Scientist: The target is a PRC-barrel domain containing protein: MTAIVRVDLGLHAAELANQPIIVNGEELGRTRGAVTDVEVGPGWSIIVLGHGWDQTAPARFHAYDHDIVEVSADRFEEGVVPGGGLLGGRFALHVTHPQPTPPDPEAPA

The starting antibody Fv, with heavy (HC) and light (LC) chains each numbered sequentially, is: VH: EVQLAESGGGLVQPGGSLRLSCAASGFTFSDYYMHWVRQVTGNGLEWVSTIKDDGEARYSDSVKGRFTVSRENAKNALFLQINGLRAGDTAVYYCARGDEFFPDNLDLWGRGTLVTVSS VL: DIQMTQSPSSLSASLGDRVTITCRASQTGNNLVNWYQQKPGKAPKLLIYGVSLLHIGVPSRFSGSGSGTDFTLTISSLQPEDFATYYCQQDYSGPPITFGQGTRLEIK

Here is the predicted structure of the unmutated complex.
Amino acid sequence: MTAIVRVDLGLHAAELANQPIIVNGEELGRTRGAVTDVEVGPGWSIIVLGHGWDQTAPARFHAYDHDIVEVSADRFEEGVVPGGGLLGGRFALHVTHPQPTPPDPEAPA
Amino acid sequence: EVQLAESGGGLVQPGGSLRLSCAASGFTFSDYYMHWVRQVTGNGLEWVSTIKDDGEARYSDSVKGRFTVSRENAKNALFLQINGLRAGDTAVYYCARGDEFFPDNLDLWGRGTLVTVSS
Amino acid sequence: DIQMTQSPSSLSASLGDRVTITCRASQTGNNLVNWYQQKPGKAPKLLIYGVSLLHIGVPSRFSGSGSGTDFTLTISSLQPEDFATYYCQQDYSGPPITFGQGTRLEIK
């Protein structure tokens, strides 16, 4: 059973061209043009673009079987993540589709 | 199998030096970032240094200028030259492998080597 | 630098108990957290990465959750081999890598 993650780079397609798409430590594809789809297993996952310390800031997402989960790249707001990331830490990924509430995400752990 | 083994620890006087080694086996060493992390007995973990697969290195502020990390990919070896040793440097020193795609995930650790700075 | 503060510093629990350990990051943002287990005289072992993802071979009684600045490690039913010290670690790309100060879990 699989789901699709749709990576939509929007206006950042040129800057983020040909980047590895990494999900849970596995390269599942590379960005091509503005939109790239990759297959993932169901459940919670993390996704980044890029390699090593030059990766985007990660995003967590959940997928049900046969879902299409949309993920966009956004330019990082100044001062949020020190140190590394793609193009000097300038991009983060954001899940743009409704996500299930994790078990009690607003409760103290 | 897949493992890391540290060596080179020992007793040293303040201001002295040691060279720590870490031998890697069972994986393609040159694909991975490598780390040194230390631990004072009974205390927490402190990151010391990271070296990328290409040799670019970063250091914690507490060791900058005194410690030098290096690697020899052809020999599957990681090194830490530790100079100007102080009492606060007494610790078990671990080498650790960063995951290939998430290099800050330290997914393989050695057993550690003890460095003791005498009084 | 992001500081990671764990609580409690230690706790005692009985076999079969549900235990929760927390970790707080000093700064807001898209923080991710890893968790490590360390037994006396042994090296740390990666348990959880990316807040909630189990490292290979880790039993399903371990789980992670959280967002923002507050993160938790939960053990749903303690086993004898779970008595150890647990460390959280911030998981942003690149150094400095920072660990929480540790939480010692002891048998009651």
């Amino acid at each position: 059973m699989t789901a699709i993650v749709r990576v939509d780079l929007g206006l950042h397609a040129a800057e983020l061209a040909n980047q590895p798409i990494i999900v849970n430590g596995e390269e599942l594809g590379r960005t091509r043009g503005a939109v790239t789809d990759v297959e993932v297993g169901p459940g919670w996952s993390i996704i980044v673009l890029g390699h090593g310390w030059d990766q985007t800031a990660p995003a967590r997402f959940h997928a049900y079987d046969h879902d299409i989960v949309e993920v966009s790249a956004d330019r990082f707001e100044e001062g949020v993540v020190p140190g590394g990331g793609l193009l000097g830490g300038r991009f983060a990924l954001h899940v743009t589709h409704p996500q299930p509430t994790p078990p009690d995400p607003e409760a103290p752990a | 199998e897949v493992q890391l083994a540290e060596s080179g620890g020992g007793l040293v006087q303040p201001g002295g030096s040691l060279r720590l080694s870490c031998a890697a086996s069972g994986f393609t060493f040159s694909d991975y970032y490598m780390h040194w992390v230390r631990q004072v007995t009974g205390n927490g973990l402190e990151w010391v240094s990271t070296i990328k697969d290409d040799g670019e290195a970063r250091y914690s502020d507490s060791v900058k200028g005194r410690f030098t990390v290096s690697r020899e990919n052809a020999k599957n070896a990681l090194f830490l030259q530790i100079n100007g040793l102080r009492a606060g440097d007494t610790a078990v020193y671990y080498c650790a492998r960063g995951d290939e795609f998430f290099p800050d995930n330290l997914d393989l650790w050695g057993r550690g080597t003890l460095v003791t700075v005498s009084s | 630098d992001i500081q990671m503060t764990q609580s409690p510093s230690s706790l005692s629990a009985s076999l079969g108990d549900r235990v929760t350990i927390t970790c707080r990051a000093s700064q807001t943002g898209n923080n991710l957290v890893n968790w490590y287990q360390q037994k006396p005289g042994k090296a740390p072992k990666l348990l959880i990465y990316g807040v909630s993802l189990l490292h290979i071979g880790v039993p399903s009684r371990f789980s992670g959750s959280g967002s923002g600045t507050d993160f938790t490690l939960t053990i749903s039913s303690l086993q004898p081999e779970d008595f150890a010290t647990y460390y959280c670690q911030q998981d942003y790309s690149g150094p400095p890598i920072t660990f929480g100060q540790g939480t010692r879990l002891e048998i009651k």

Colleague: All structures and binding effects here are computed predictions, not measurements.

Scientist: Consider HC Phe102Ala with LC Leu53Phe/Tyr92Asn. HC Phe102 rests against target Ile22, Asn24, Gly25, Ile46 and Val48, LC Leu53 against Ile46, and LC Tyr92 against Val81. Does this candidate raise, lower or preserve binding?

Colleague: It lowers predicted binding. The pose shifts, and although LC Phe53 meets target Ser45, Ile46 and Arg60, the other new residues only graze the surface. Alanine may be too small, but the changes aren't separated.

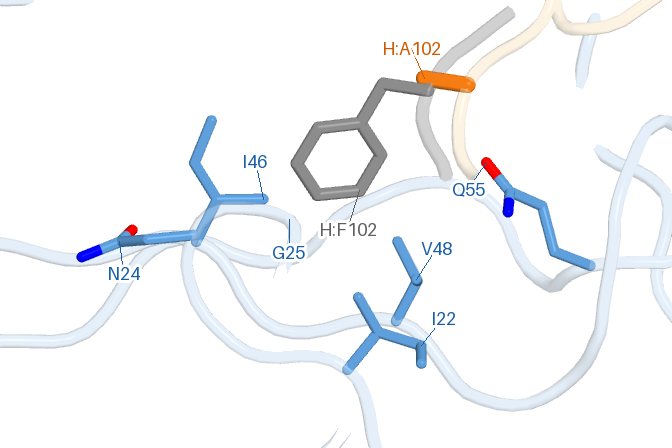
HC Phe102Ala, with the old side chain gray, the new one orange, and target residues including Ile22 and Ile46 blue. Dashes in these pictures mark polar contacts in a single prediction; only those that persist from model to model count as bonds in the text.

Scientist: Would HC Asp99His with LC Asn30Gln/Ser93Tyr disrupt binding? HC Asp99 has no steady contact, LC Asn30 brushes target Val80, and LC Ser93 brushes Gly52, Trp53 and Gln55.

Colleague: No, it enhances predicted binding and becomes the working design. HC His99 meets target Gly25 and LC Tyr93 lies against Ala57 and Pro58, while LC Gln30 stays peripheral. The added packing may outweigh HC Asp104's lost hydrogen bond to target Trp53.

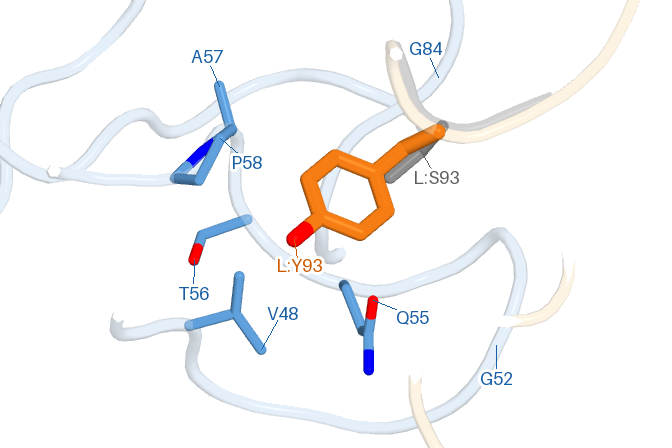
LC Ser93Tyr beside target Gln55, Ala57 and Pro58.

Scientist: Is HC Phe101Tyr/Phe102Gly an improvement? Both CDR-H3 rings touch target Ile22 and Gly25, and HC Phe101's backbone hydrogen-bonds to Gln55.

Colleague: No, it's a large predicted step backward, with no reliable pose. Glycine may leave a gap and loosen the loop, though either change could contribute.

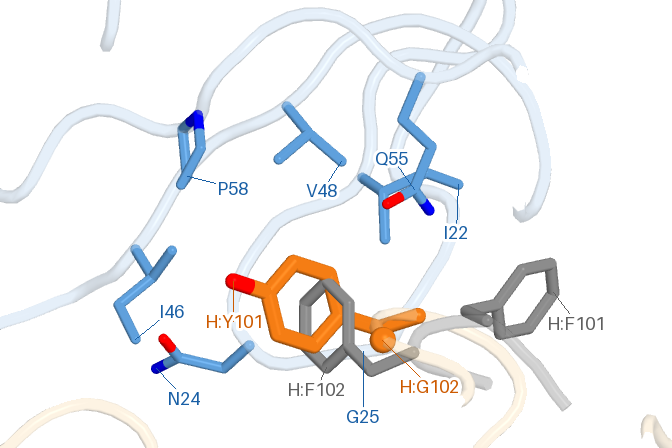
HC Phe101Tyr/Phe102Gly with target Ile22, Gly25 and Gln55.

Scientist: Is HC Phe102Trp with LC Tyr49Phe worse? HC Phe102 covers the target's Ile22 patch, while framework LC Tyr49 skims Asn24 and Ile46.

Colleague: Yes, it is predicted to be worse. Both new rings touch target Asn24, but the tryptophan misses Ile22 and Val48, and LC Ser52 loses its hydrogen bond to Arg60. Extra bulk may displace neighboring contacts.

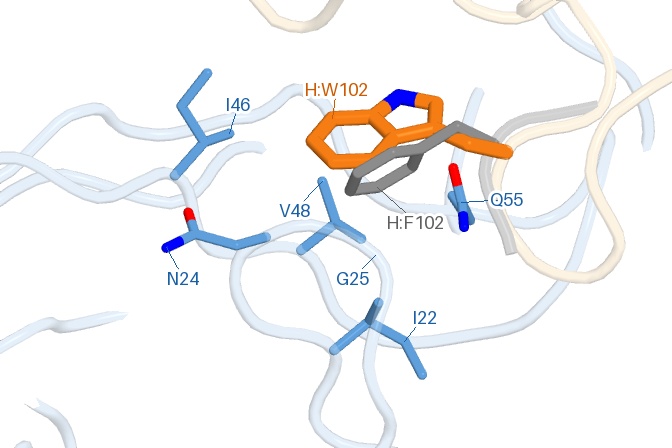
HC Phe102Trp near target Ile22, Asn24 and Val48.

Scientist: Consider LC Leu32Tyr in CDR-L1, where leucine touches target Ile46 and Pro58. Does binding rise, fall or hold?

Colleague: It falls in the prediction. Tyrosine keeps target Pro58 but loses Ile46, suggesting that a compact aliphatic group fits this nonpolar spot better.

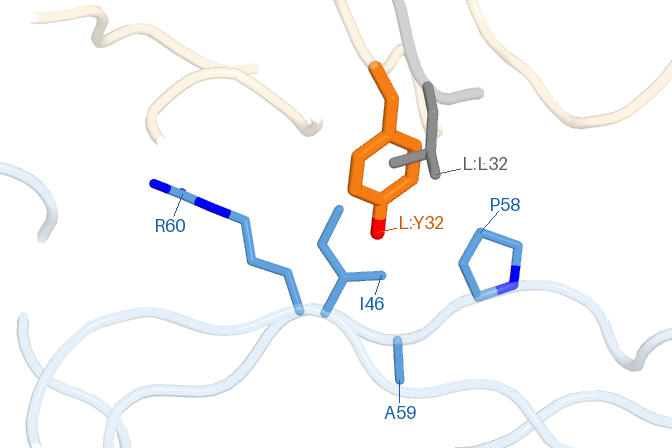
LC Leu32Tyr beside target Ile46, Pro58 and Arg60.

Scientist: Would HC Tyr33Leu with LC Ser52Ala disrupt binding? HC Tyr33 contacts target Gly52 and Trp53, hydrogen-bonding to the latter's backbone, and LC Ser52 hydrogen-bonds to Arg60.

Colleague: No, predicted binding looks undisturbed, though the changes aren't kept. Both bonds go, but in a shifted pose HC Leu33 touches target Trp53 and Leu87, while HC Thr50 and Lys52 reach target Leu86, perhaps compensating.

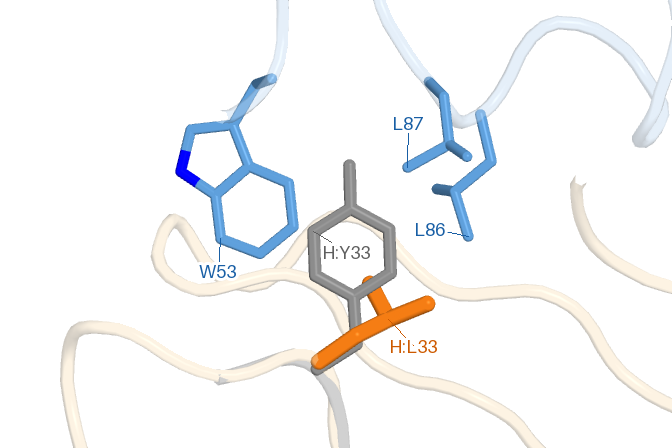
HC Tyr33Leu with target Trp53, Leu86 and Leu87, the old binder overlaid on the new pose.

Scientist: LC Pro95 in CDR-L3 sits against target Trp53. Is LC Pro95Thr an improvement?

Colleague: No, it's modelled as on par, so proline stays. Threonine touches target Pro82 instead, apparently an even trade.

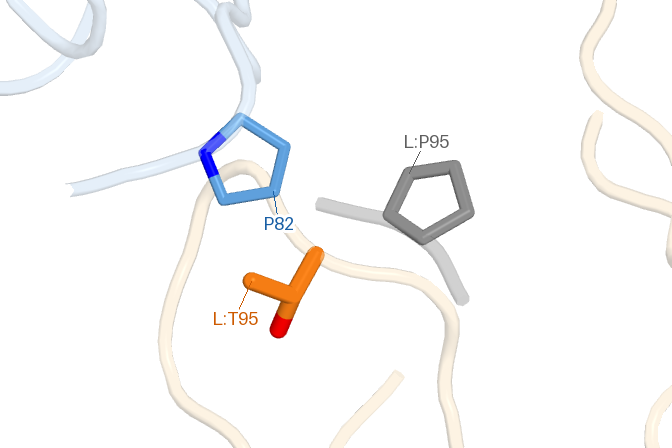
LC Pro95Thr near target Pro82, the old binder overlaid on the new pose.

Scientist: Is HC Phe102Met with LC Gln30Asn/Tyr93Asp worse? It replaces the ring on the target's Ile22 patch, a loosely contacting glutamine, and the ring on Ala57 and Pro58.

Colleague: Yes, computed binding is worse. HC Met102 retains target Gly25 and Ile46, LC Asn30 grazes Pro58, and LC Asp93 hydrogen-bonds to Gly83's backbone. That bond may not repay the lost tyrosine packing, though no change is isolated.

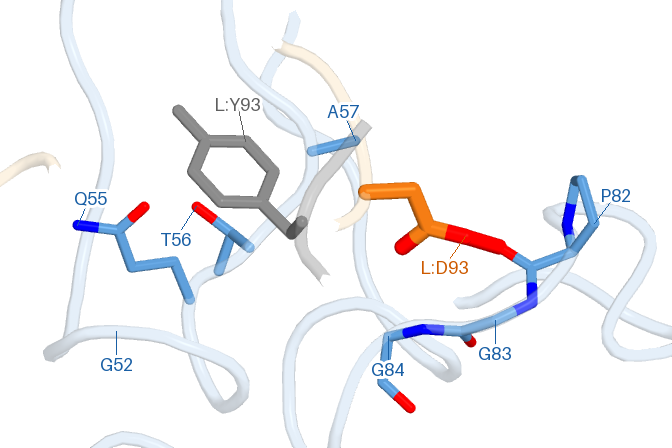
LC Tyr93Asp beside target Ala57 and Gly83.

Scientist: Consider HC Arg58Ala/Pro103Lys, whose original residues contact target Trp53 and Gly52 respectively. Does it raise, lower or preserve binding?

Colleague: It is expected to lower it. Both contacts persist, so they don't explain the decline.

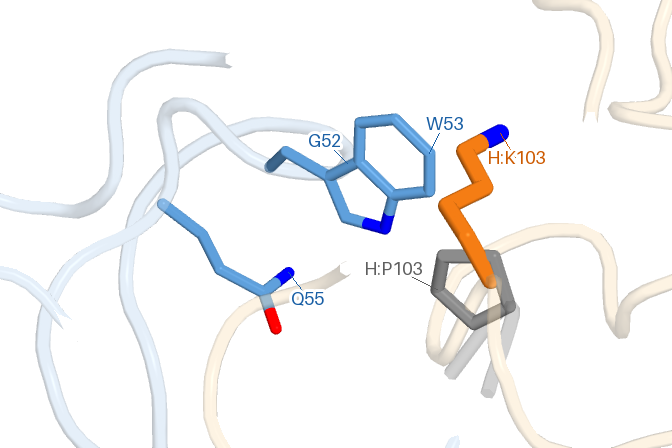
HC Pro103Lys near target Gly52 and Trp53.

Scientist: Would LC Leu53Pro disrupt binding? This CDR-L2 leucine lies against target Asn24, Trp44 and Ile46.

Colleague: Yes, predicted binding weakens. Proline keeps only target Asn24, and its shorter reach and constrained backbone may suit this loop poorly.

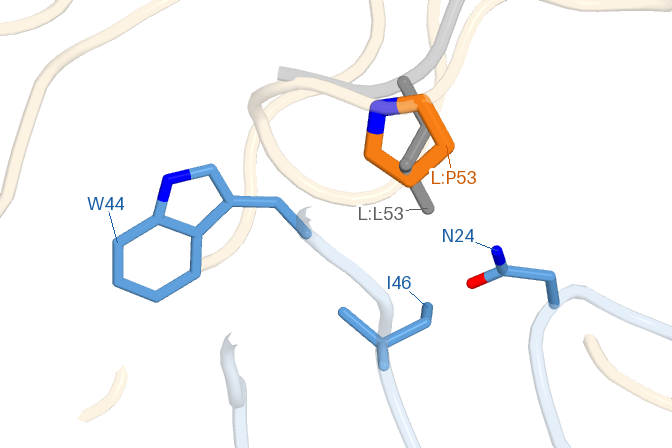
LC Leu53Pro with target Asn24, Trp44 and Ile46.

Scientist: Is HC Tyr33Trp/Phe102Asn an improvement? The present rings engage target Trp53 and the Ile22 patch respectively.

Colleague: No, it's a big step backward in the prediction, and no trustworthy pose emerges. Asparagine may be too polar for that patch, or tryptophan too large for its site.

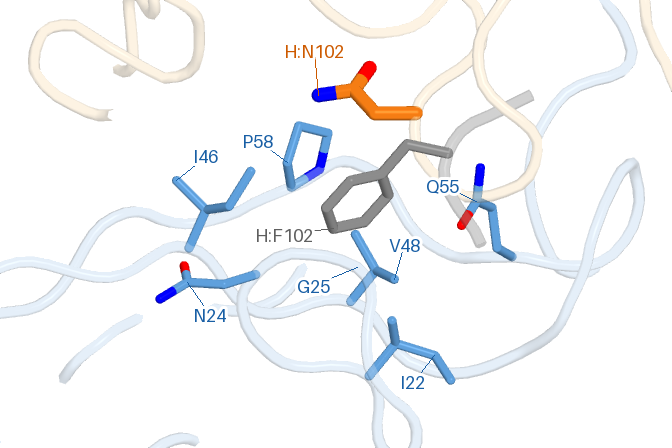
HC Phe102Asn with target Ile22, Ile46 and Val48.

Scientist: Is HC Tyr33His/Phe102His with LC Leu32Gln worse? It replaces those same rings, plus the leucine on target Ile46 and Pro58.

Colleague: Yes, it is predicted to be far worse, without a dependable pose. Making several packing residues more polar plausibly costs hydrophobic burial.

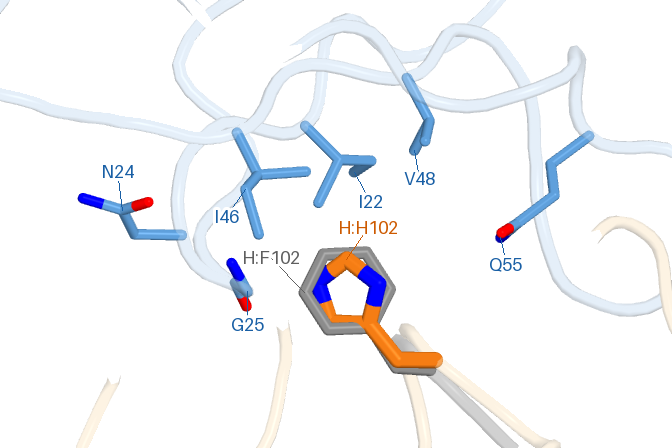
HC Phe102His with target Ile22, Gly25 and Ile46.

Scientist: Consider LC Leu53Arg, again replacing the leucine on target Asn24, Trp44 and Ile46. Does binding rise, fall or hold?

Colleague: Modelled binding falls. The arginine sits near target Arg60, where like charges probably repel. HC Phe102 also loses target Ile46, and LC Tyr93 loses Pro58.

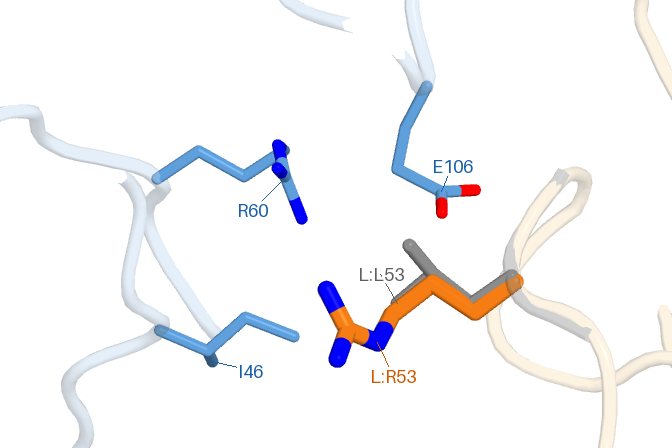
LC Leu53Arg with target Ile46, Arg60 and Glu106, the old binder overlaid on the new pose.

Scientist: Would HC Phe102Tyr/Pro103Gln with LC Tyr93Arg disrupt binding? In order, the old residues touch the target's Ile22 patch, Gly52, and Ala57 with Pro58.

Colleague: No, computed binding looks undisturbed, and the working design stays. HC Tyr102 hydrogen-bonds to the target backbone at Asn24, Gly25 and Ile46, and HC Gln103 adds Trp53. These gains may offset LC Arg93 merely skimming target Val81 and Pro82.

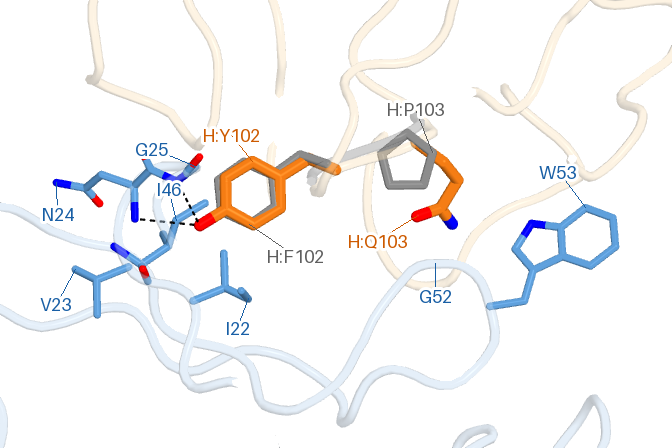
HC Phe102Tyr/Pro103Gln beside target Asn24, Gly25, Ile46 and Trp53.

Scientist: Is HC Phe102Leu alone an improvement? The phenylalanine spans target Ile22, Asn24, Gly25, Ile46 and Val48.

Colleague: Yes, a predicted improvement, and it's carried forward. Leucine keeps only target Gly25, so its own contacts don't explain the gain. HC Phe101 now reaches target Glu27 and LC Tyr49 settles against Asn24, so a smaller hydrophobe may let its neighbors fit better.

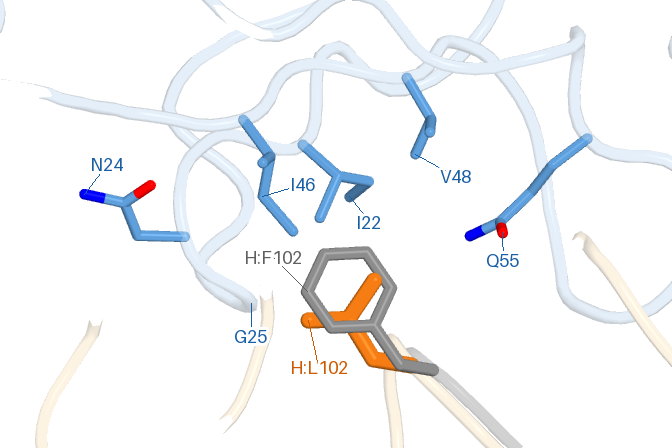
HC Phe102Leu near target Ile22, Asn24 and Gly25.

Scientist: Is LC Ser52Asp/Leu53Gly worse than this working design? The serine hydrogen-bonds to target Arg60, and the leucine touches Asn24 and Ile46.

Colleague: Yes, predicted binding is much worse, with no reliable placement. Aspartate could in principle pair with arginine, but losing the leucine and loosening the loop may matter more.

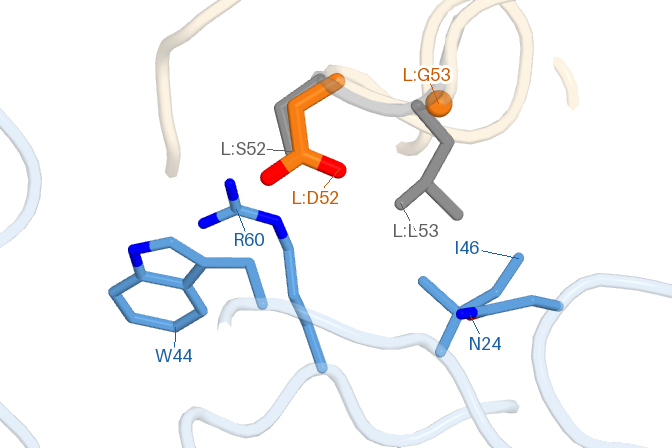
LC Ser52Asp/Leu53Gly overlaid on the earlier pose, with target Asn24, Ile46 and Arg60.

Scientist: Consider HC Phe101Ala with LC Gly94Leu. The phenylalanine touches target Ile22, Gly25 and Glu27 and bonds through its backbone to Gln55, while the glycine grazes Trp53. Does this raise, lower or preserve binding?

Colleague: It raises predicted binding, and both changes are kept. HC Ala101 retains target Gly25 and the Gln55 bond, which needs no ring. LC Leu94 adds packing against target Trp53, Gly83 and Gly84, a plausible benefit, though neither change can be credited alone.

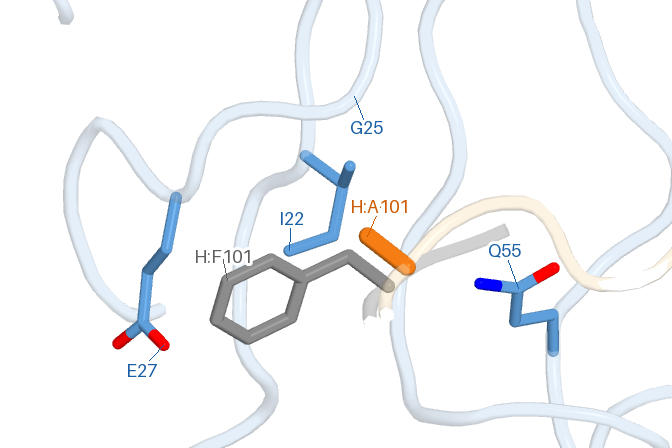
HC Phe101Ala with target Ile22, Gly25, Glu27 and Gln55.

Scientist: Which design is best overall?

Colleague: That candidate, which is predicted to bind far better than the start, with moderate confidence in its interface. It carries HC Asp99His/Phe101Ala/Phe102Leu and LC Asn30Gln/Ser93Tyr/Gly94Leu: VH: EVQLAESGGGLVQPGGSLRLSCAASGFTFSDYYMHWVRQVTGNGLEWVSTIKDDGEARYSDSVKGRFTVSRENAKNALFLQINGLRAGDTAVYYCARGHEALPDNLDLWGRGTLVTVSS VL: DIQMTQSPSSLSASLGDRVTITCRASQTGQNLVNWYQQKPGKAPKLLIYGVSLLHIGVPSRFSGSGSGTDFTLTISSLQPEDFATYYCQQDYYLPPITFGQGTRLEIK

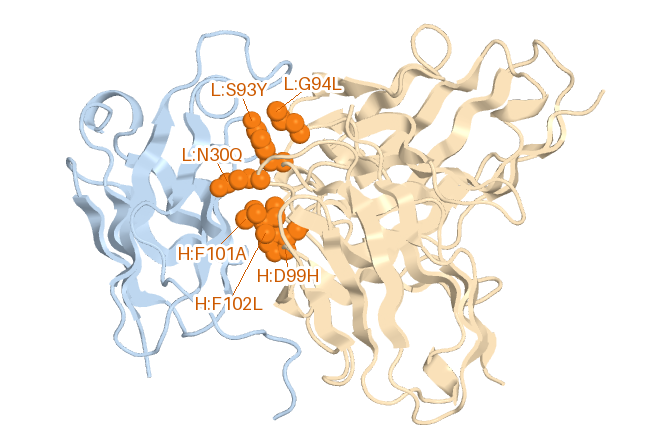
The final complex, with the target pale blue, the binder pale orange, and side chains that differ from the start as orange spheres.

Scientist: What does this target want from a binder?

Colleague: The predictions favor surrounding target Trp53 with HC Tyr33, CDR-H2 and the nonpolar LC Leu94 and Pro95. Near target Gly25 they favor leucine over phenylalanine at HC 102, while HC 101 can be small, at least alongside LC Leu94, and still bond to target Gln55. They also favor leucines at LC 32 and 53, an aromatic LC 93 over target Ala57 and Pro58, and perhaps a small hydrogen-bonding LC 52 beside target Arg60.

They argue against tyrosine at LC 32 and against proline or positive charge at LC 53. Tiny side chains, tryptophan, methionine, asparagine and histidine at HC 102 also look unfavorable, though each appears only alongside other changes.